# Substitutions in a nanobody against an Acidobacteriota antibiotic biosynthesis monooxygenase

Target, antibiotic biosynthesis monooxygenase from an Acidobacteriota bacterium: MFIVLYRWRVNSNLEQQFIENWLARTTYFLEKYDSLGSRLHRGSDGIWYSYAQWKSAEQREEAFESELNKISEARQKMQEAIEESLPEIQLETVSDFLILP

Starting nanobody, numbered sequentially rather than by an antibody scheme: QVQLQESGGGLVQSGGSLRLSCAASRNSGSIASLGWYRQAPGNQRELVASIIGNGITIYVDSVKGRFTISRDIAENTVYLQMNSLNPEDTAVYYCKGLFESGGRYERYWGKGTQVTVSS

Predicted starting complex, target first:
């Protein structure tokens, strides 16, 4: 599995706008390109984290190149809520022992 | 849990039209998407059309221009207008929803409705 960890400082007055548009963008990639989903976290350090899962880096690259215009409004509204984007961290899963409830 | 109830399937001649509907039971939570998948005998289930919570529609290429997806937000109901049907559209059509439950979005499937297009 290929993982991208996103990190953002979000304007506290626009948190709902951020969440709604993050969900729309995440849902589009899941439905159109069979991404493996994502989790959005509010960190105790005040940073927002998103753990996005893909089958491969190539799948993610194809998805981003092919359909960006279809989600441009959601991307724009999400970016309006972002005060700072920290560098993304790309991860490769070595072992997976998550137990879902 | 969310339950999905499909209706509108049936037998139609090539060139004909059908309108599918799918009502979702509503308890709580946000809806990330509602849509339709289909499965013909011997094939894997494939996306036909979907509406995402912000209103964006997605179609598989083979149905673009012939099928139209729409929704009634207040009734949590999604519709698929299928025009210019051909025998290649014959399949069981499944309603699919992504609904929030306990902080997680999960996939829910209807039982399916048969669409048969005769030549």
């Amino acid at each position: 599995m290929f993982i991208v960890l996103y990190r953002w400082r979000v304007n506290s007055n626009l948190e709902q706008q951020f969440i709604e548009n993050w969900l729309a963008r995440t849902t589009y990639f899941l439905e159109k390109y069979d991404s493996l989903g994502s989790r959005l976290h509010r960190g105790s350090d005040g940073i927002w984290y998103s753990y996005a899962q893909w089958k491969s880096a190539e799948q993610r690259e194809e998805a981003f190149e092919s359909e960006l215009n279809k989600i441009s409004e959601a991307r724009q509204k999400m970016q309006e809520a972002i005060e700072e984007s920290l560098p993304e961290i790309q991860l490769e899963t070595v072992s997976d022992f998550l137990i879902l409830p | 849990q969310v339950q999905l109830q499909e209706s509108g399937g049936g037998l139609v001649q090539s060139g004909g039209s059908l309108r599918l509907s799918c009502a979702a039971s509503r308890n709580s939570g946000s809806i990330a998407s509602l849509g339709w998948y289909r499965q013909a005998p011997g094939n894997q289930r494939e996306l036909v059309a979907s509406i995402i919570g912000n209103g964006i529609t997605i179609y598989v290429d083979s149905v673009k221009g012939r099928f139209t997806i729409s929704r009634d937000i207040a009734e949590n109901t999604v519709y698929l207008q299928m025009n210019s049907l051909n025998p290649e559209d014959t399949a069981v059509y499944y309603c699919k929803g992504l609904f929030e439950s306990g902080g997680r979005y999960e996939r829910y499937w209807g039982k399916g409705t048969q669409v048969t297009v005769s030549s």

Every structure and every effect on binding described here came from computation, not experiment.

## A32→I/I52→N

The A32→I/I52→N variant was predicted to bind far worse than the reference, the best design so far (here, the starting nanobody). Binder A32 in CDR1 had rested against target T27, and I52 in CDR2 against target A24, T27 and Y28. The variant could not be placed reliably. Crowding at 32 or a polar amide on that largely nonpolar helical patch could have been responsible.

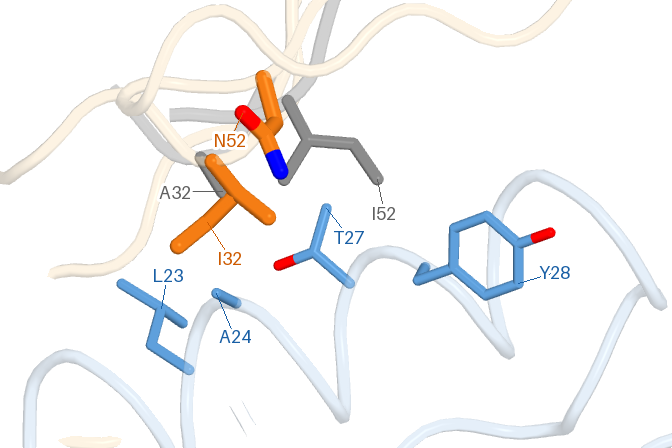
A32→I/I52→N overlaid on the earlier pose near target L23, A24, T27 and Y28, with old side chains gray, new ones orange and target residues blue. Each close-up shows one of several predicted models, with close polar atoms joined by dashes; the description keeps to bonds found in a majority of the models.

## I52→N/L98→I

Engineered into the reference, I52→N/L98→I greatly loosened predicted binding. Binder L98 in CDR3 had touched target L30, but the variant had no dependable pose. Suspicion fell on the recurring N52, although isoleucine's branch near the backbone might also have fitted poorly at 98.

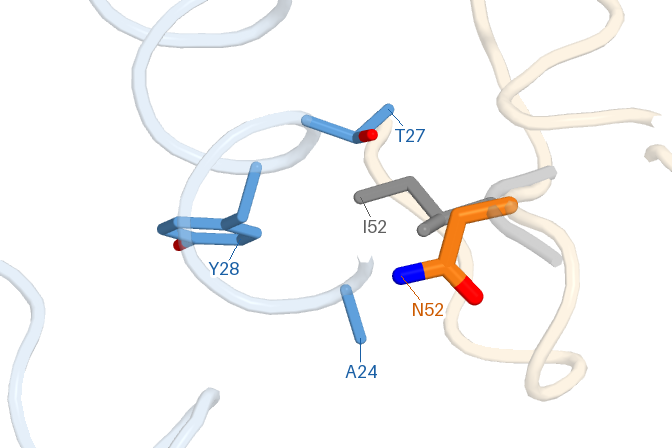
I52→N overlaid on the earlier pose beside target A24, T27 and Y28.

## Y59→L/L98→F

Predicted affinity after Y59→L/L98→F stood above that of the reference. Binder F98 kept the contact with target L30 and also reached E31, while L59 in CDR2 gave up tyrosine's marginal contact with target K32. The broader ring plausibly covered more of the helix, though neither substitution was tested alone. This variant became the reference.

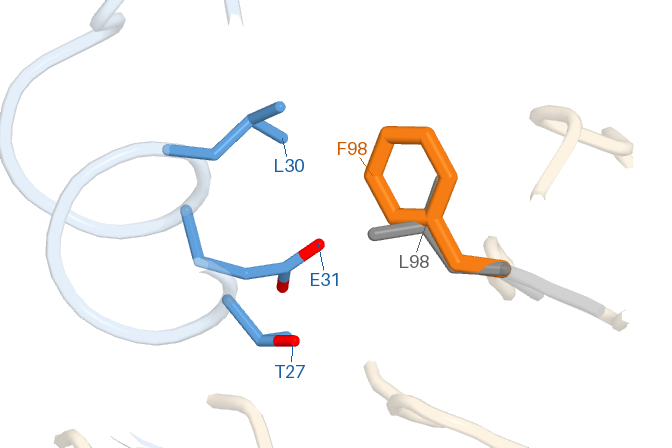
L98→F beside target T27, L30 and E31.

## S33→T/S50→G

In the S33→T/S50→G variant, the binder's modelled hold was far weaker. Both serines, in CDR1 and CDR2 respectively, had hydrogen-bonded to target E31, and no credible pose survived their replacement. Glycine removed a hydroxyl, and threonine's extra methyl may have displaced the other from the carboxylate.

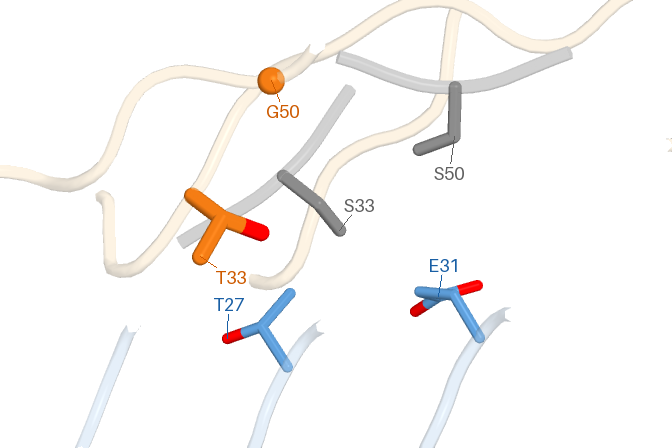
S33→T/S50→G near target T27 and E31.

## I52→N/N54→Q/F98→I

Binding by the I52→N/N54→Q/F98→I variant was predicted to be severely impaired. Binder I52 had covered target A24 and T27, its CDR2 neighbour N54 had met A24, and F98 had met L30 and E31. With the resulting pose uncertain, the longer amide at 54 could not be judged apart from the two nonpolar side chains replaced.

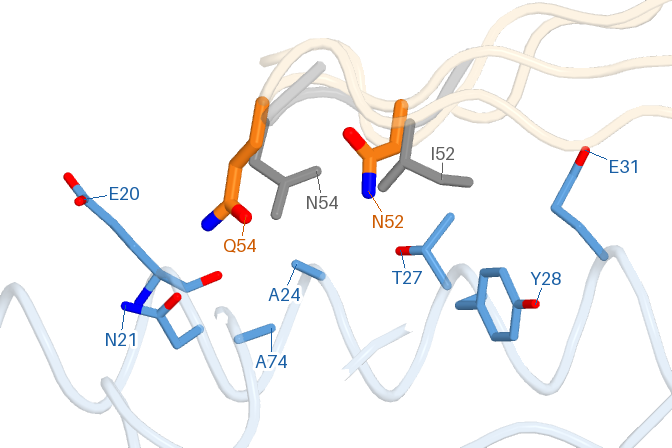
I52→N/N54→Q overlaid on the earlier pose among target E20, N21, A24, T27, Y28, E31 and A74.

## A32→I/F98→I/Y105→Q

The A32→I/F98→I/Y105→Q variant looked like a far worse binder in the prediction, and it found no trustworthy pose. It enlarged binder A32, which had only grazed target T27, and removed the CDR3 rings lying against target L30 and E31 (F98) and L23 (Y105). Keeping I52 was evidently not enough to offset these changes.

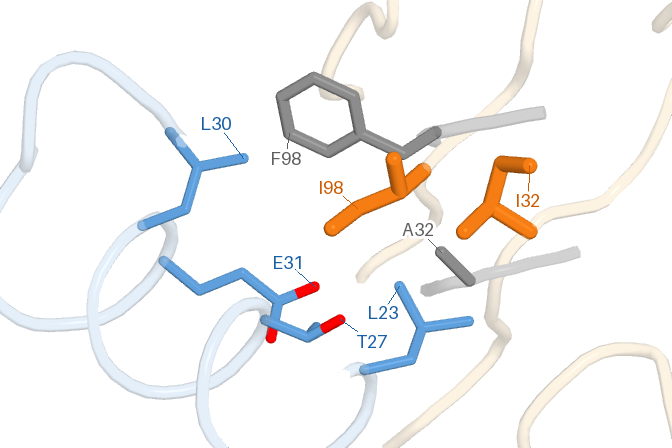
A32→I/F98→I near target L23, T27, L30 and E31.

## K96→I/F98→L

Introducing K96→I/F98→L loosened predicted binding. Binder K96 in CDR3 had formed a salt bridge with target E31, whereas isoleucine made no lasting contact. L98 retained target L30 but not E31, and binder S50 also lost its hydrogen bond to E31. Framework K64 meanwhile approached the like-charged target K32. Stripping partners from the glutamate probably accounted for much of the decline.

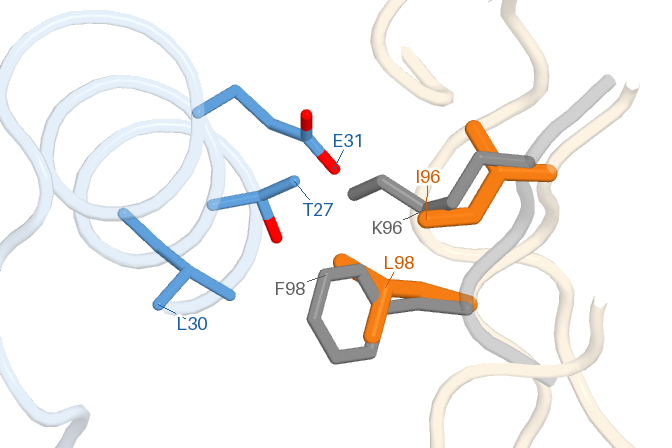
K96→I/F98→L beside target T27, L30 and E31.

## T57→V/Y105→N

Computed affinity after T57→V/Y105→N fell below that of the reference. Binder T57 in CDR2 had merely brushed target K70, and valine made no consistent contact. N105 scarcely reached target L23, where tyrosine had packed. Losing the ring against that leucine seemed the likelier cause.

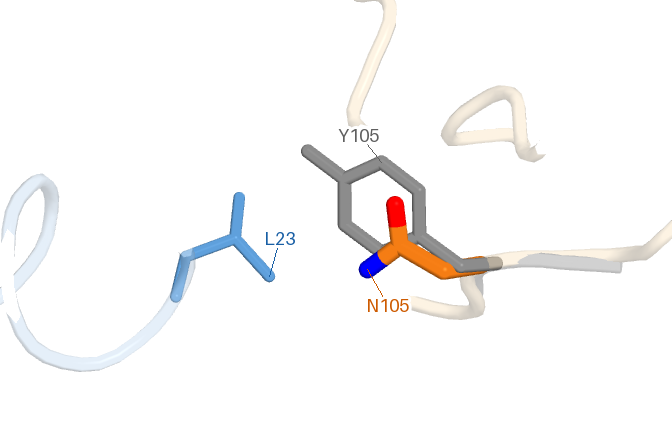
Y105→N beside target L23.

## I58→Y/F98→W

In the I58→Y/F98→W variant, the predicted hold on the target was essentially unchanged. Binder Y58 in CDR2 stayed against target Y28 but traded K32 for packing and a hydrogen bond with E31. W98 covered target L30 and E31 as phenylalanine had, while binder N54 lost target A24. Gains and losses may have cancelled, and the reference was kept.

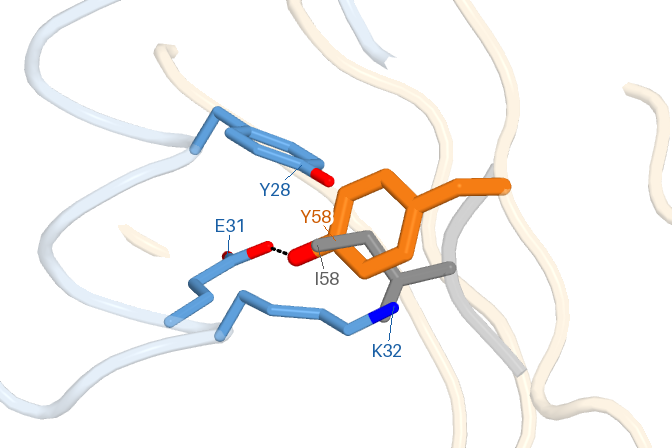
I58→Y beside target Y28, E31 and K32.

## I52→N/F98→I

Modelled binding was badly impaired in the I52→N/F98→I variant. Binder I52 had lain against target A24 and T27, and F98 against L30 and E31. As on the starting background, pairing N52 with I98 left no reliable pose, and their individual effects remained unresolved.

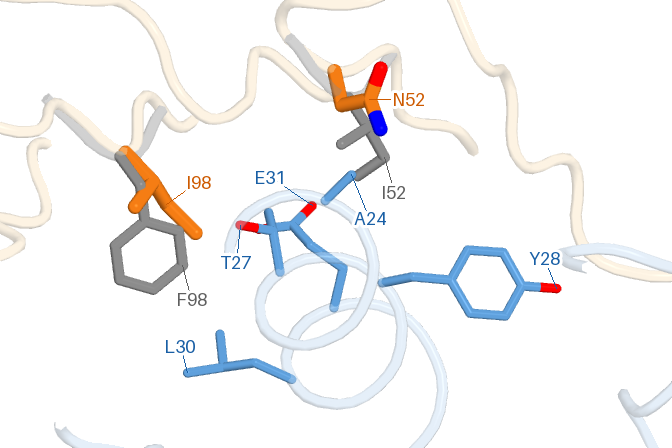
I52→N/F98→I overlaid on the earlier pose near target A24, T27, Y28, L30 and E31.

## A32→M/I52→L/I56→V

The A32→M/I52→L/I56→V variant was predicted to be a much poorer binder than the reference. The original binder residues had met target T27 (A32), A24 and T27 (I52), and Y28 (I56, in CDR2). All the replacements were hydrophobic, yet no convincing pose emerged, suggesting that size and shape mattered as well as polarity.

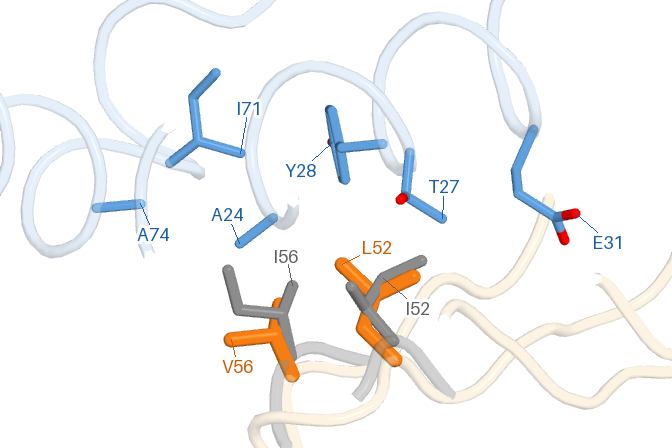
I52→L/I56→V overlaid on the earlier pose among target A24, T27, Y28, E31, I71 and A74.

## I56→T/R104→S/Y105→W

Built into the reference, I56→T/R104→S/Y105→W tightened predicted binding. Binder R104 in CDR3 had touched target L100 but lay near the positively charged target R39, and serine engaged neither. W105 kept the packing on target L23, whereas T56 no longer held Y28 steadily. Binder K64 also ceased to lie near target K70. Reduced repulsion and a larger ring may both have helped, and all three substitutions were carried forward.

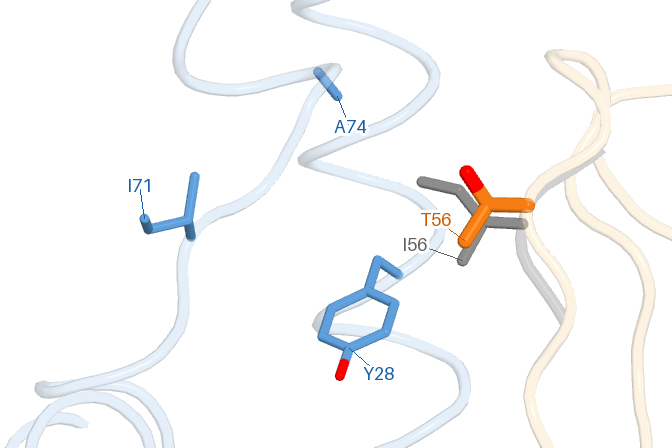
I56→T near target Y28, I71 and A74.

## A32→V/F98→L

Expected affinity after A32→V/F98→L stood far below that of the reference. Binder A32 had skimmed target T27 and F98 had packed against L30, but the variant's placement was uncertain. Leucine at 98 had supported a pose before, whereas every enlargement of A32 had accompanied the loss of one, pointing to limited room at 32.

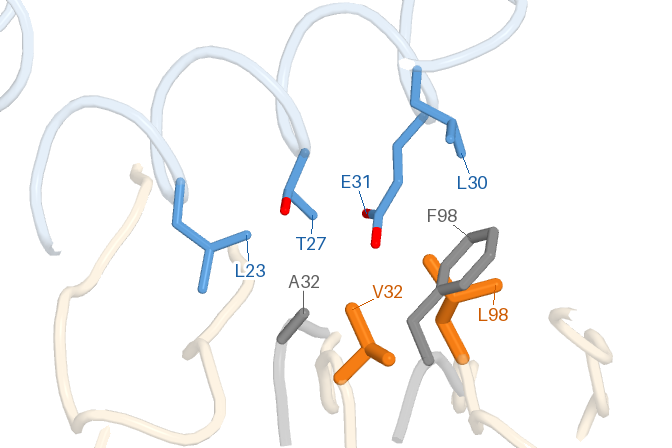
A32→V/F98→L near target L23, T27, L30 and E31.

## S50→W/F98→Y

In the S50→W/F98→Y variant, the computed hold was far weaker, with no dependable pose. Tryptophan replaced a small binder residue hydrogen-bonded to target E31, and tyrosine added a hydroxyl to the ring contacting target L30. The bulky indole probably crowded the groups surrounding the glutamate.

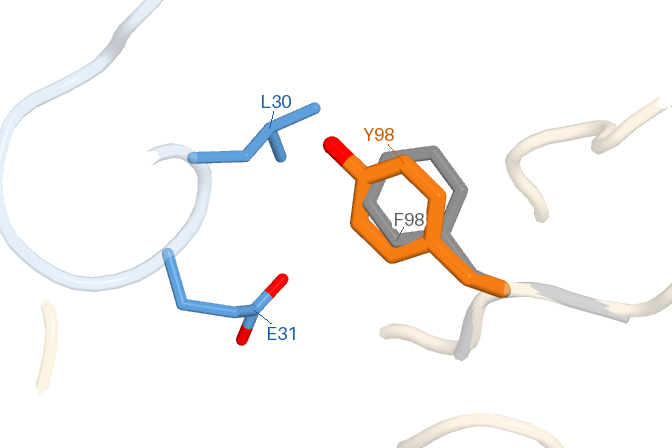
F98→Y overlaid on the earlier pose beside target L30 and E31.

## S50→T/I58→V

Predicted binding improved in the S50→T/I58→V variant. Binder T50 packed against target E31 instead of hydrogen-bonding to it, and binder framework residue Y37 gained a hydrogen bond to that glutamate. V58 kept target Y28 and added K32. The pair may have let the helix settle more snugly, and the variant became the reference.

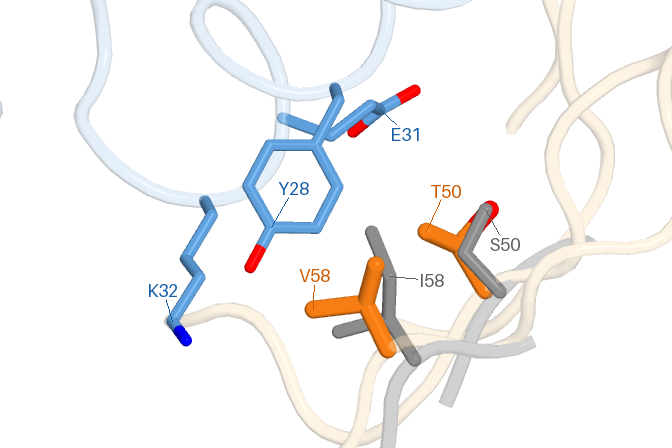
S50→T/I58→V beside target Y28, E31 and K32.

## T50→N/F98→Y

The T50→N/F98→Y variant was predicted to bind less well than the reference. Binder N50 kept the packing on target E31 and added a hydrogen bond, while Y98 still met target L30, so the contacts did not explain the decline. Because Y98 allowed a pose here, tryptophan looked the likelier source of the earlier S50→W/F98→Y collapse.

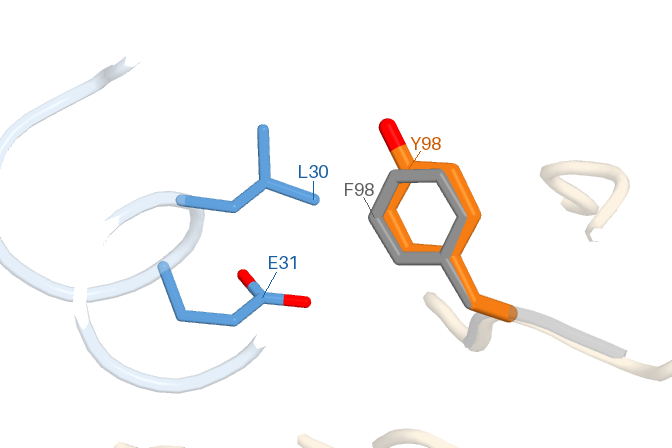
F98→Y beside target L30 and E31.

## The final design and the target's preferences

The best design was the S50→T/I58→V variant, which differed from the start by S50→T/I56→T/I58→V/Y59→L/L98→F/R104→S/Y105→W. It had a confidently modelled interface and was predicted to bind far better than the starting nanobody.

Final sequence: QVQLQESGGGLVQSGGSLRLSCAASRNSGSIASLGWYRQAPGNQRELVATIIGNGTTVLVDSVKGRFTISRDIAENTVYLQMNSLNPEDTAVYYCKGFFESGGSWERYWGKGTQVTVSS

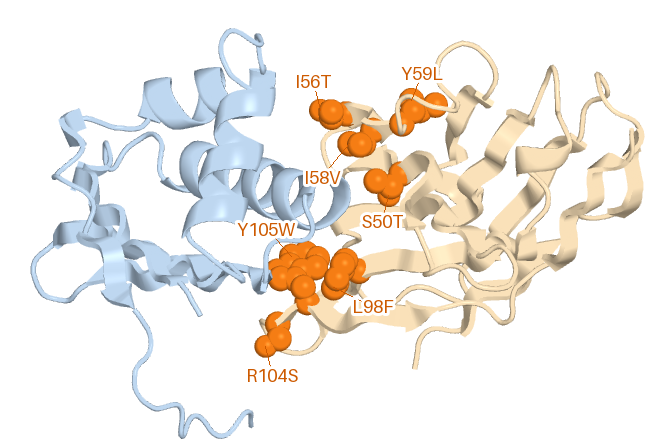
The final complex, with the target pale blue, the binder pale orange and side chains that differ from the start as orange spheres.

The predictions favored a binder built around target E31, with a salt bridge from K96, hydrogen bonds from S33 and Y37, and packing from a compact T50. Extra hydrogen bonds to E31 did not guarantee a gain. The surrounding helical surface favored mostly nonpolar contacts: binder I52 on target A24, T27 and Y28, V58 on Y28 and K32, and aromatic F98 and W105 on L30 and L23, respectively. Binder N54 added contact with target A24, and T56 touched Y28 in the final model, though not consistently earlier.

Because substitutions always came in groups, the cautions remained inferences. The predictions argued against enlarging binder A32, replacing I52, removing K96, putting glycine or a bulky ring at 50, using isoleucine or tyrosine at 98, exchanging the ring at 105 for an amide, or placing positive charge near target R39, K32 and K70.